Mutating a minibinder against a sigma-70 region 2 protein

The target was an RNA polymerase sigma-70 region 2 domain-containing protein from Terriglobia.

Target sequence: MNRFQNIDWTRLYKVLLVQATGILRRYRGPDTFDGGQDCEDVVAEVLKDFYRSPNGLGWKESKGKLETYLGTVVHNKLVDRLRRQQHVGGSVDDPDFSSPERKGAGTTAPERAKLSIKDALYSLVKGDSELQDLITAAELVEGGPNVNQELGQILDKTPRQVSKMKERLLAIDGVKELYAARQAAKSTKPRA

Starting binder: NEEDEEYIALQILINILRLKRRFKDKELYKKAAKEFRRMVIDTGEPPEEAYKRLKDYADELRKR

Predicted starting complex, target first:
């Protein structure tokens, strides 16, 4: 039963978290499920279940990469939770409650002001799931001289492929401005 | 036994990664990670309960 000795759990967690985040974006899921759980909780649960399963949830190396297999497990758990919220949320008596467009004006005035730089980046790359995954993975790495290799390990890309993805991201109108705004905000902080 | 120790070590690793994302302040993260290890290793608190308390603390700090 001790066949997990060569697993890089930190990388696996990050891989699965990028996938889980992408799944929620695709299904327009909430950041937090009922009970306060989020996709990190689902990923942690899957890793716990995998470790404790006598047969590794049925995974064998002959079935392919572990992260691909566990990504399917994460996917199924997230979809099940999204479906339960839609069904258990019941009939919403307001006919317009399920409006497909987000209420862009917001329901309150404070909502209008505070798109994070990350949220703005996701908006600019809407429709490009590879760049969305890059933005997510960038939050999970330490940075430094090997950052493209770290990103590649999470995204299953070579460092050269990651570099080309970054070029593609920077070529999108608005992205350089967000980056400059972030750098300007960073440089006004304490120098001591 | 060894399997229980390995499982606890894995839970510690995973929950430290989760805590790292919950605390924006690096010094608060370091203190939380140290406290998490003490709660699990020294006092035997179940890892999920220890994580939940520290997560709730981090979430309260964001509201302020």
């Amino acid at each position: 039963m001790n066949r997990f000795q060569n697993i890089d759990w930190t990388r696996l967690y990050k891989v699965l978290l990028v996938q889980a985040t992408g799944i929620l974006r695709r299904y327009r899921g909430p950041d937090t499920f009922d009970g306060g759980q989020d996709c990190e909780d689902v990923v942690a649960e899957v890793l716990k279940d995998f470790y404790r399963s006598p047969n590794g949830l049925g995974w064998k190396e002959s079935k392919g990469k572990l992260e691909t297999y566990l990504g399917t497990v994460v996917h199924n758990k997230l979809v099940d939770r999204l479906r339960r919220q839609q069904h258990v949320g019941g009939s919403v008596d307001d006919p317009d409650f399920s409006s497909p467009e987000r209420k862009g004006a917001g329901t309150t005035a404070p909502e209008r002001a505070k798109l994070s730089i990350k949220d703005a980046l996701y908006s600019l790359v809407k429709g490009d799931s590879e760049l969305q995954d890059l933005i997510t993975a960038a939050e999970l790495v330490e940075g430094g001289p090997n950052v493209n290799q770290e990103l590649g390990q999470i995204l299953d890309k070579t460092p050269r492929q990651v570099s080309k993805m970054k070029e593609r991201l920077l070529a999108i109108d608005g992205v350089k401005e967000l980056y400059a705004a972030r750098q300007a905000a960073k440089s006004t902080k304490p120098r001591a | 036994n060894e399997e229980d120790e390995e499982y606890i070590a894995l839970q510690i690793l995973i929950n430290i990664l989760r805590l790292k994302r919950r605390f924006k302040d690096k010094e608060l993260y370091k203190k939380a990670a140290k406290e998490f290890r003490r709660m699990v290793i020294d006092t035997g608190e179940p890892p999920e309960e220890a994580y939940k308390r520290l997560k709730d603390y981090a979430d309260e700090l964001r509201k302020r």

All structures and outcomes here were predicted rather than measured, and real binding may differ.

The first mutant of the binder was Tyr7Phe/Leu17Ala. In helix 1, Tyr7 had rested against target Lys48, Tyr51 and Arg52, and Leu17 against target Thr10 and Tyr13. The pair was predicted to weaken binding, and the starting design remained the incumbent, the best so far. No reliable complex emerged. Losing the tyrosine hydroxyl or most of the leucine's nonpolar surface could have been responsible.

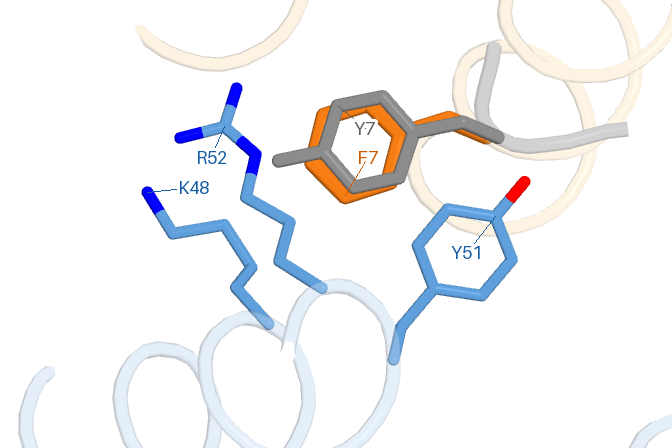
Tyr7Phe beside target Lys48, Tyr51 and Arg52, with the old side chain gray, the new one orange and target residues blue. Dashes in these pictures mark polar contacts in a single prediction; only those that persist from model to model count as bonds in the text.

Next came Leu13Phe/Arg21His/Lys55Gln. Leu13 had touched target Trp9, while Lys55, in helix 3, only grazed target Gly36. Arg21 had lain against target Leu17, Glu40 and Leu140, forming salt bridges with Glu40 and Glu139. The calculation disfavored this mutant and left its placement uncertain. Histidine is shorter than arginine and mostly uncharged, but its effect could not be separated from the others.

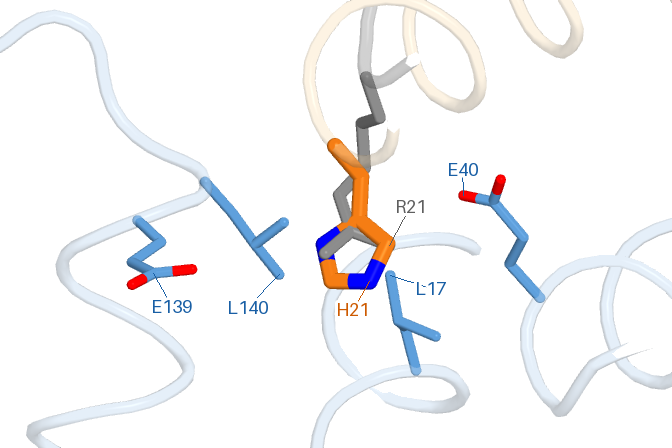
Arg21His with target Leu17, Glu40, Glu139 and Leu140.

Ile14Lys/Arg18Leu/Lys20Asp altered the middle of helix 1. Ile14 had contacted target Tyr13, Ala44 and Leu47. Arg18 had lain along target Tyr13 and Ala44 and paired with Asp41, and Lys20 had paired with target Glu142. Predicted binding weakened, with no dependable arrangement of the chains. Plausibly, the mutant put charge into a nonpolar patch while removing two positive partners of target acids.

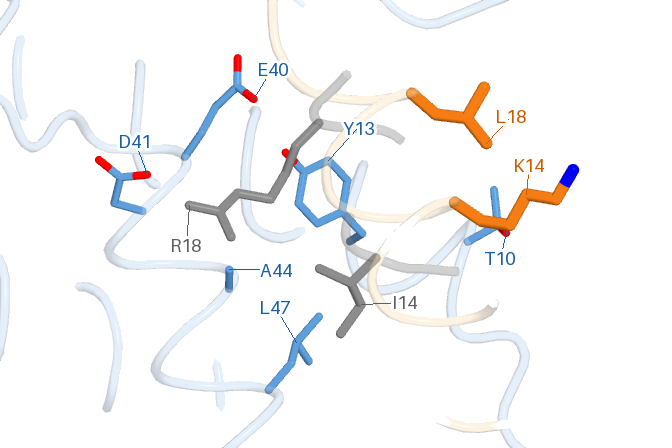
Arg18Leu and Ile14Lys laid onto the earlier design's pose, near target Tyr13, Asp41, Ala44 and Leu47.

Arg21Leu replaced only the arginine that bridged target Glu40 and Glu139. The calculation was essentially indifferent, and the incumbent stayed. Leucine settled against target Tyr13 and Leu140, binder Arg22 picked up a salt bridge to Glu40, and binder Ile14 lost contact with target Ala44. Nonpolar packing and a neighboring arginine apparently compensated for the missing charge.

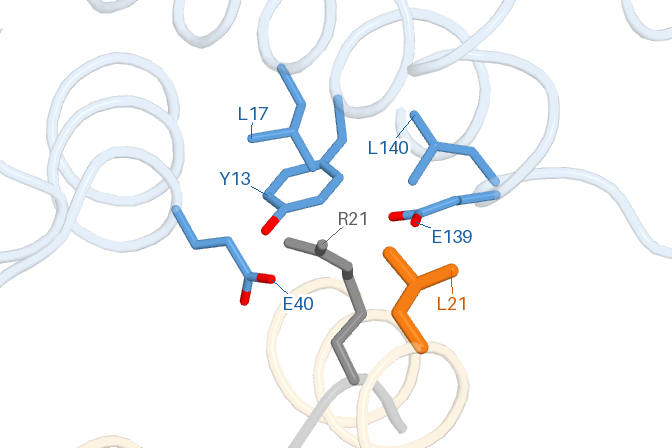
Arg21Leu among target Tyr13, Leu17, Glu40, Glu139 and Leu140.

In Glu6Phe/Tyr7Glu/Arg22His, Glu6 had hydrogen-bonded to target Tyr51, Tyr7 had covered target Lys48, Tyr51 and Arg52, and Arg22 had paired with target Asp38. The combination was predicted to weaken binding and could not be placed with confidence. Glutamate might seem suited to nearby lysine and arginine, but it lacks a ring to lie along their aliphatic stems, which may have contributed.

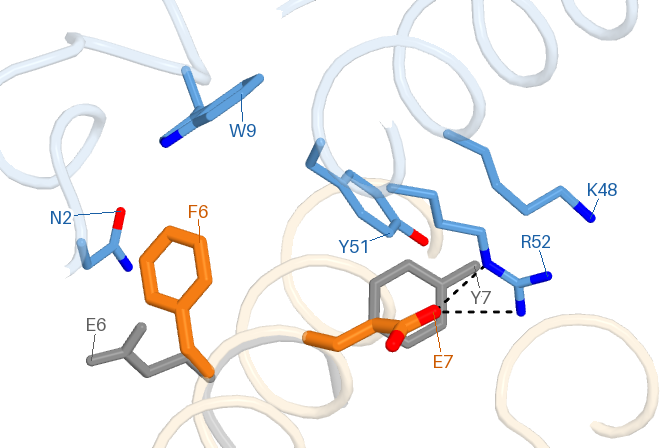
Tyr7Glu and Glu6Phe near target Trp9, Lys48, Tyr51 and Arg52.

Leu10Phe changed a helix 1 residue that sat against target Trp9 and Tyr51. It was predicted to strengthen binding greatly and became the incumbent. Phenylalanine kept both contacts and also reached target Leu47 and Lys48, while binder Ile14 and Tyr7, respectively, let go of those residues. Binder Glu6 now hydrogen-bonded to target Tyr51 through a backbone interaction instead. The larger, flat ring probably filled this aromatic-lined hollow better than leucine had.

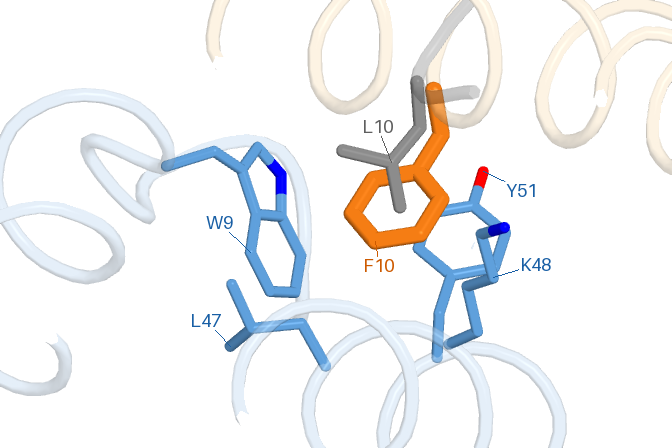
Leu10Phe among target Trp9, Leu47, Lys48 and Tyr51.

On this background came Leu13Lys/Ile14Tyr/Arg21Ile. Leu13 had touched target Trp9, Ile14 target Ala44, and Arg21 target Leu17, Glu40, Glu139 and Leu140. The calculation strongly disfavored the mutant and found no convincing binding mode. Since leucine had been tolerated at 21, lost charge there seemed an insufficient explanation. Lysine at 13, crowding by tyrosine at 14 or isoleucine's branched shape were all candidates.

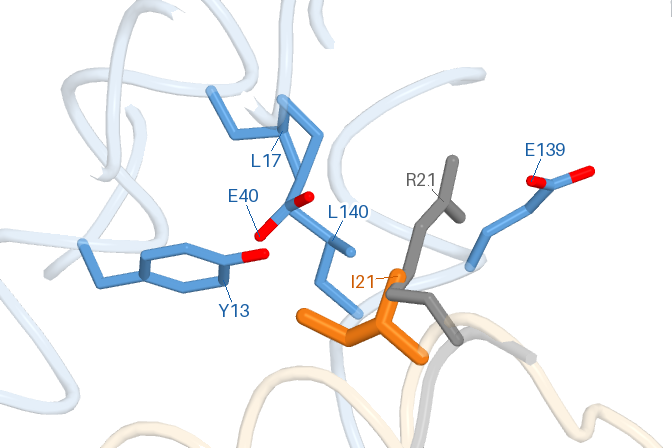
Arg21Ile with target Tyr13, Leu17, Glu40, Glu139 and Leu140.

Glu3Ser/Arg18Glu/Glu48Ser involved helices 1 and 3. Glu3 had brushed target Met1, and Glu48 had formed a salt bridge with target Lys48. Arg18, still against target Tyr13, Ala44 and Asp41, also lay near the like charge of Lys48. Much weaker binding was predicted, and the pose was unreliable. Glutamate at 18 would face Asp41 with the same charge, and serine at 48 would give up another salt bridge.

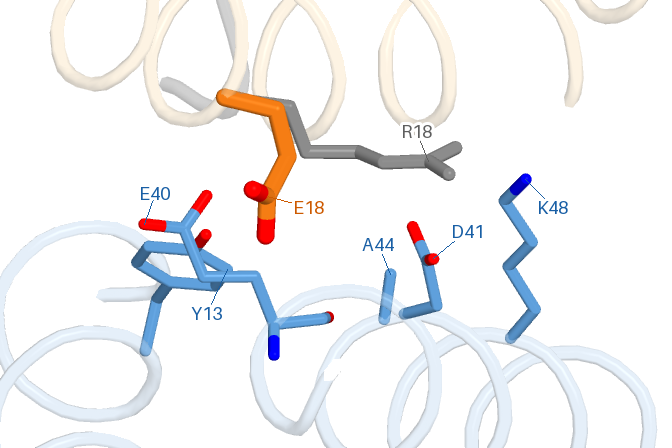
Arg18Glu laid onto the earlier design's pose, near target Tyr13, Glu40, Asp41, Ala44 and Lys48.

Glu27Lys/Thr43Glu changed helix 2 residues with no lasting target contact. Predicted binding stayed about the same, so the incumbent was retained. Neither new side chain engaged the target, which probably explains why even a charge reversal was tolerated.

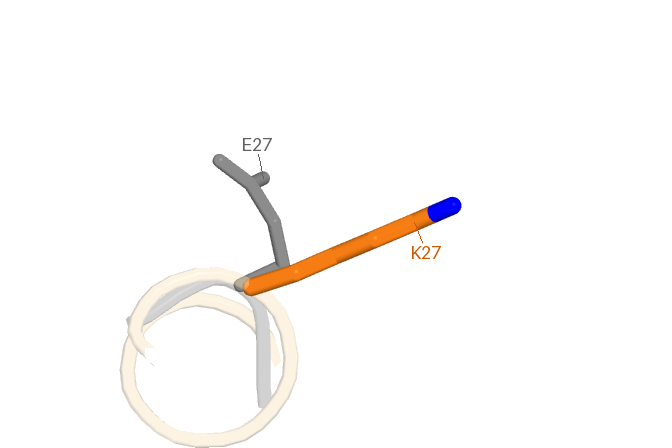
Glu27Lys, with no target residue close enough to be drawn.

In Glu6Phe/Arg18Lys, Glu6 had hydrogen-bonded to the backbone of target Met1 and, by a backbone interaction, to Tyr51. Arg18 had packed beside target Tyr13 and Ala44 while pairing with Asp41. The mutant was heavily disfavored by the calculation and had no trustworthy pose. Lysine preserves charge but lacks arginine's broad hydrogen-bonding group. That may have mattered, although phenylalanine at 6 could equally have caused the decline.

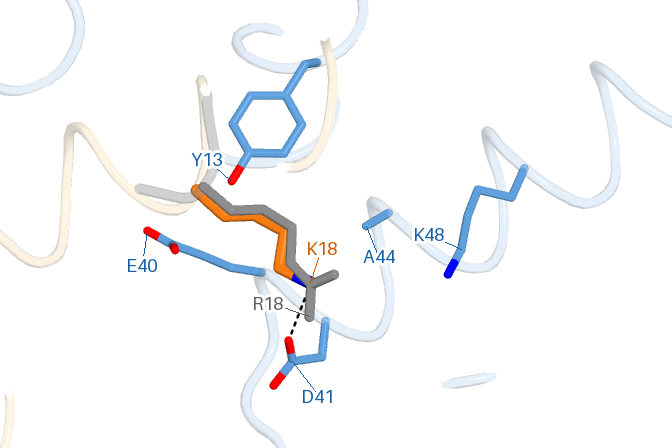
Arg18Lys with target Tyr13, Glu40, Asp41, Ala44 and Lys48.

Leu17Asn/Arg18Trp/Lys20Asn replaced the leucine against target Thr10 and Tyr13, the arginine paired with target Asp41 and the lysine paired with target Glu142. It was predicted to weaken binding sharply, and no well-defined complex formed in the model. A nonpolar contact had turned polar and two salt bridges were no longer possible, so the cost was likely shared.

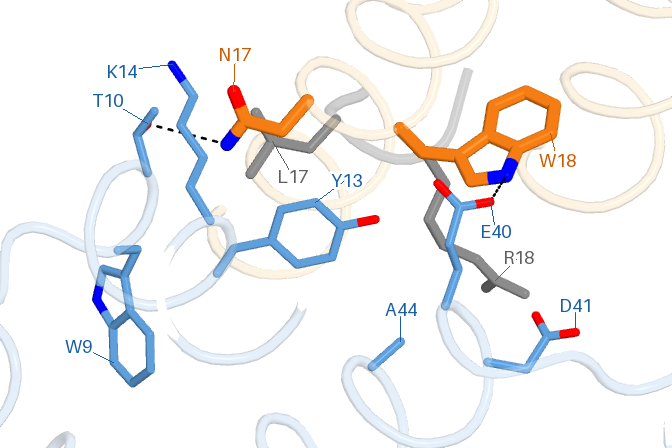
Arg18Trp and Leu17Asn near target Thr10, Tyr13, Asp41 and Ala44.

Asp4Glu/Lys52Gln/Lys63Arg changed one position in helix 1 and two in helix 3, none in steady contact with the target. The calculation favored it, and it became the incumbent. The new residues made no steady contacts either, so the interface did not explain the gain. Glutamate suits a helix better than aspartate, but no single mutation could be credited.

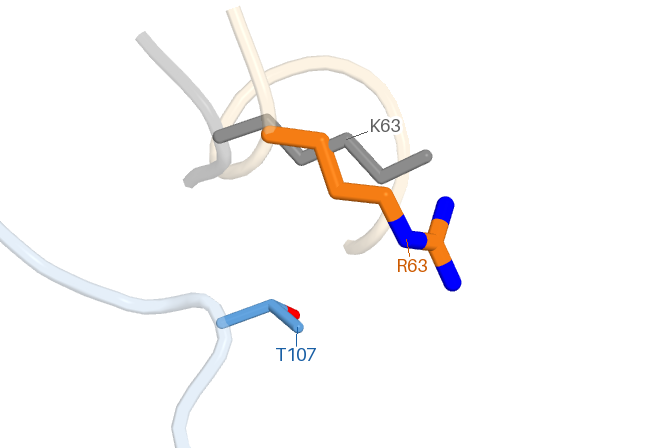
Lys63Arg near target Thr107, with the old binder laid onto the new pose.

Tyr7Glu/Arg18Ala/Glu48Arg followed. Tyr7 had leaned on target Tyr51 and Arg52, Arg18 on target Tyr13, Ala44 and Asp41, and Glu48 had paired with target Lys48. Predicted binding fell steeply, leaving the binder's position in doubt. Two large packing side chains were gone, and arginine at 48 would be expected to repel the lysine that glutamate had attracted.

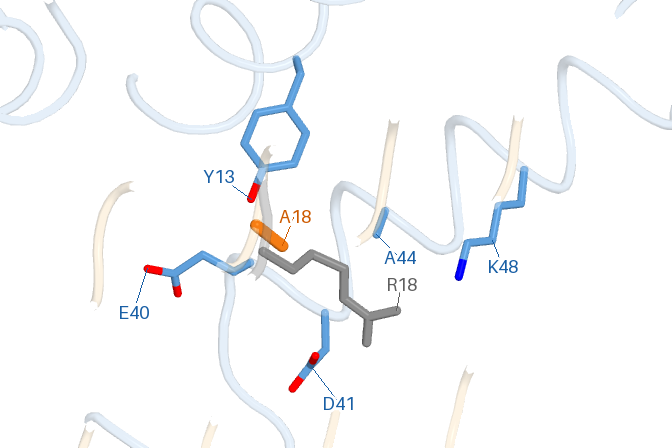
Arg18Ala with target Tyr13, Glu40, Asp41, Ala44 and Lys48.

Arg63Asn revisited the end of helix 3, where arginine had no persistent partner on the target. The predicted effect was negligible, and Arg63 was kept. Asparagine found no partner either, suggesting that the earlier gain had not depended on arginine here.

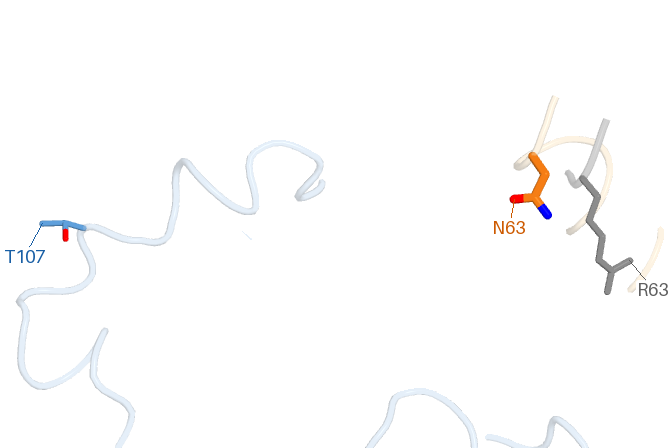
Arg63Asn near target Thr107.

Tyr29His/Asp59Glu altered helices 2 and 3 at positions without steady target contacts. The pair was predicted to strengthen binding and became the incumbent. Neither new residue engaged the target, but binder Tyr51 gained a hydrogen bond and binder Lys55 a salt bridge, both to target Asp41. Binder Arg21 shifted its packing from target Glu40 to Glu139. The mutations may have indirectly adjusted how helix 3 sat, though their separate roles were unknown.

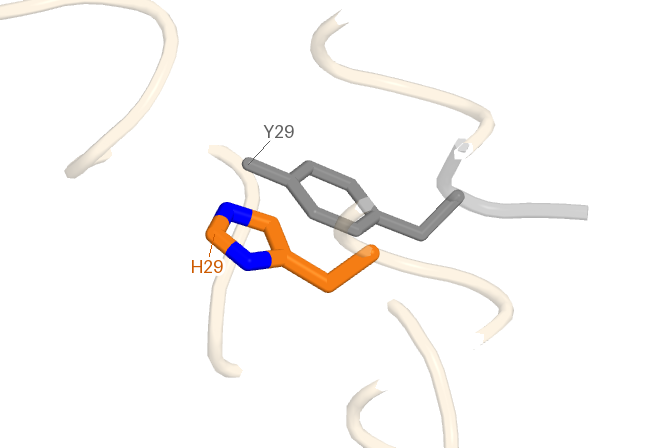
Tyr29His, with no target residue within drawing range.

In Lys20Tyr/Arg22Tyr, Lys20 had touched target Leu140 and paired with Glu142, while Arg22 had bridged target Asp38 and Asp41. The calculation disfavored the pair by a wide margin. Tyr20 only skimmed target Glu139 and Leu140, and Tyr22 target Asp38 and Glu40. Binder Arg21 traded its salt bridge with target Glu40 for one with Asp38 and lost contact with target Leu17, and binder Lys24 came near the like charge of target Lys118. Neutral rings evidently could not replace positive charges on this acidic surface.

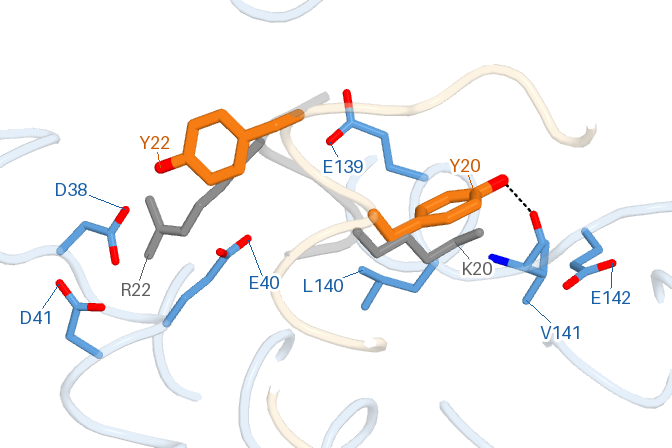
Lys20Tyr and Arg22Tyr near target Asp38, Glu40, Asp41, Leu140 and Glu142.

Glu5Tyr/Lys34Arg/Pro46Asp changed residues in helix 1, helix 2 and a loop, none with a regular target contact. It was predicted to weaken binding substantially and was set aside. The replacements also stayed off the target, but binder Tyr51 lost its hydrogen bond to target Asp41, and binder Arg21 shifted its packing back from target Glu139 to Glu40. Removing the rigid proline may have loosened the loop before helix 3, though the contacts alone did not account for so large a drop.

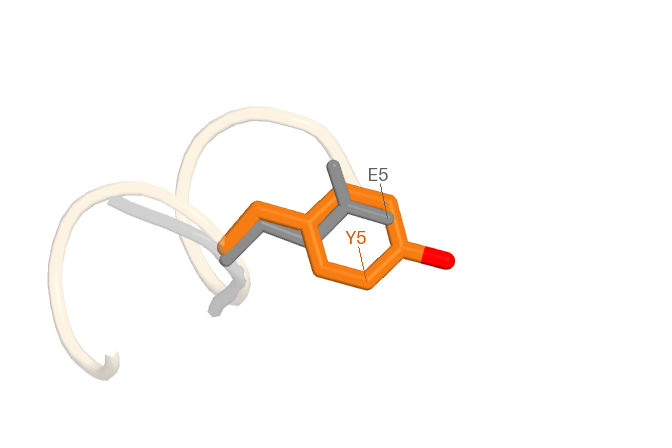
Glu5Tyr, with no target residue near enough to show.

The best design overall therefore carried Asp4Glu/Leu10Phe/Tyr29His/Lys52Gln/Asp59Glu/Lys63Arg. It was predicted to bind far more strongly than the start, with a confidently modelled interface.

Final binder: NEEEEEYIAFQILINILRLKRRFKDKELHKKAAKEFRRMVIDTGEPPEEAYQRLKDYAEELRRR

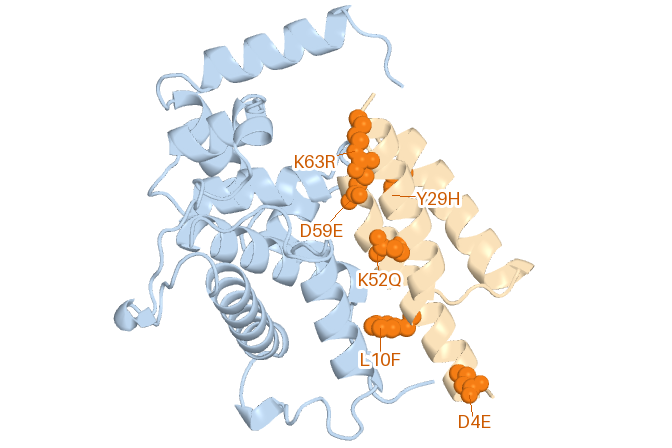
The whole final complex, with the target pale blue, the binder pale orange and side chains that differ from the start as orange spheres.

For this target, the predictions favored a first helix with nonpolar residues followed by positive ones. The clearest preference was for phenylalanine at binder position 10, against target Trp9, Leu47, Lys48 and Tyr51. Around it, the favored design kept Tyr7 against target Tyr51 and Arg52, aliphatic side chains at 13, 14 and 17 against target Trp9, Ala44, Thr10 and Tyr13, and Glu6 hydrogen-bonded to the backbone of target Met1.

The target's acids were best matched by binder Arg18 at Asp41, Arg22 at Asp38 and Asp41, and Lys20 and Lys26 at Glu142. Position 21 accepted arginine or leucine beside target Leu140. Binder helix 3 added Tyr51 and Lys55 at target Asp41, and Glu48 opposite target Lys48.

The predictions argued against putting polar or charged residues on the nonpolar face, replacing Arg18, exchanging the charges at 20 and 22 for aromatic rings, and losing the acid at 48 or the loop proline at 46. These warnings all came from combined mutations, so each was less certain than the preference for Phe10.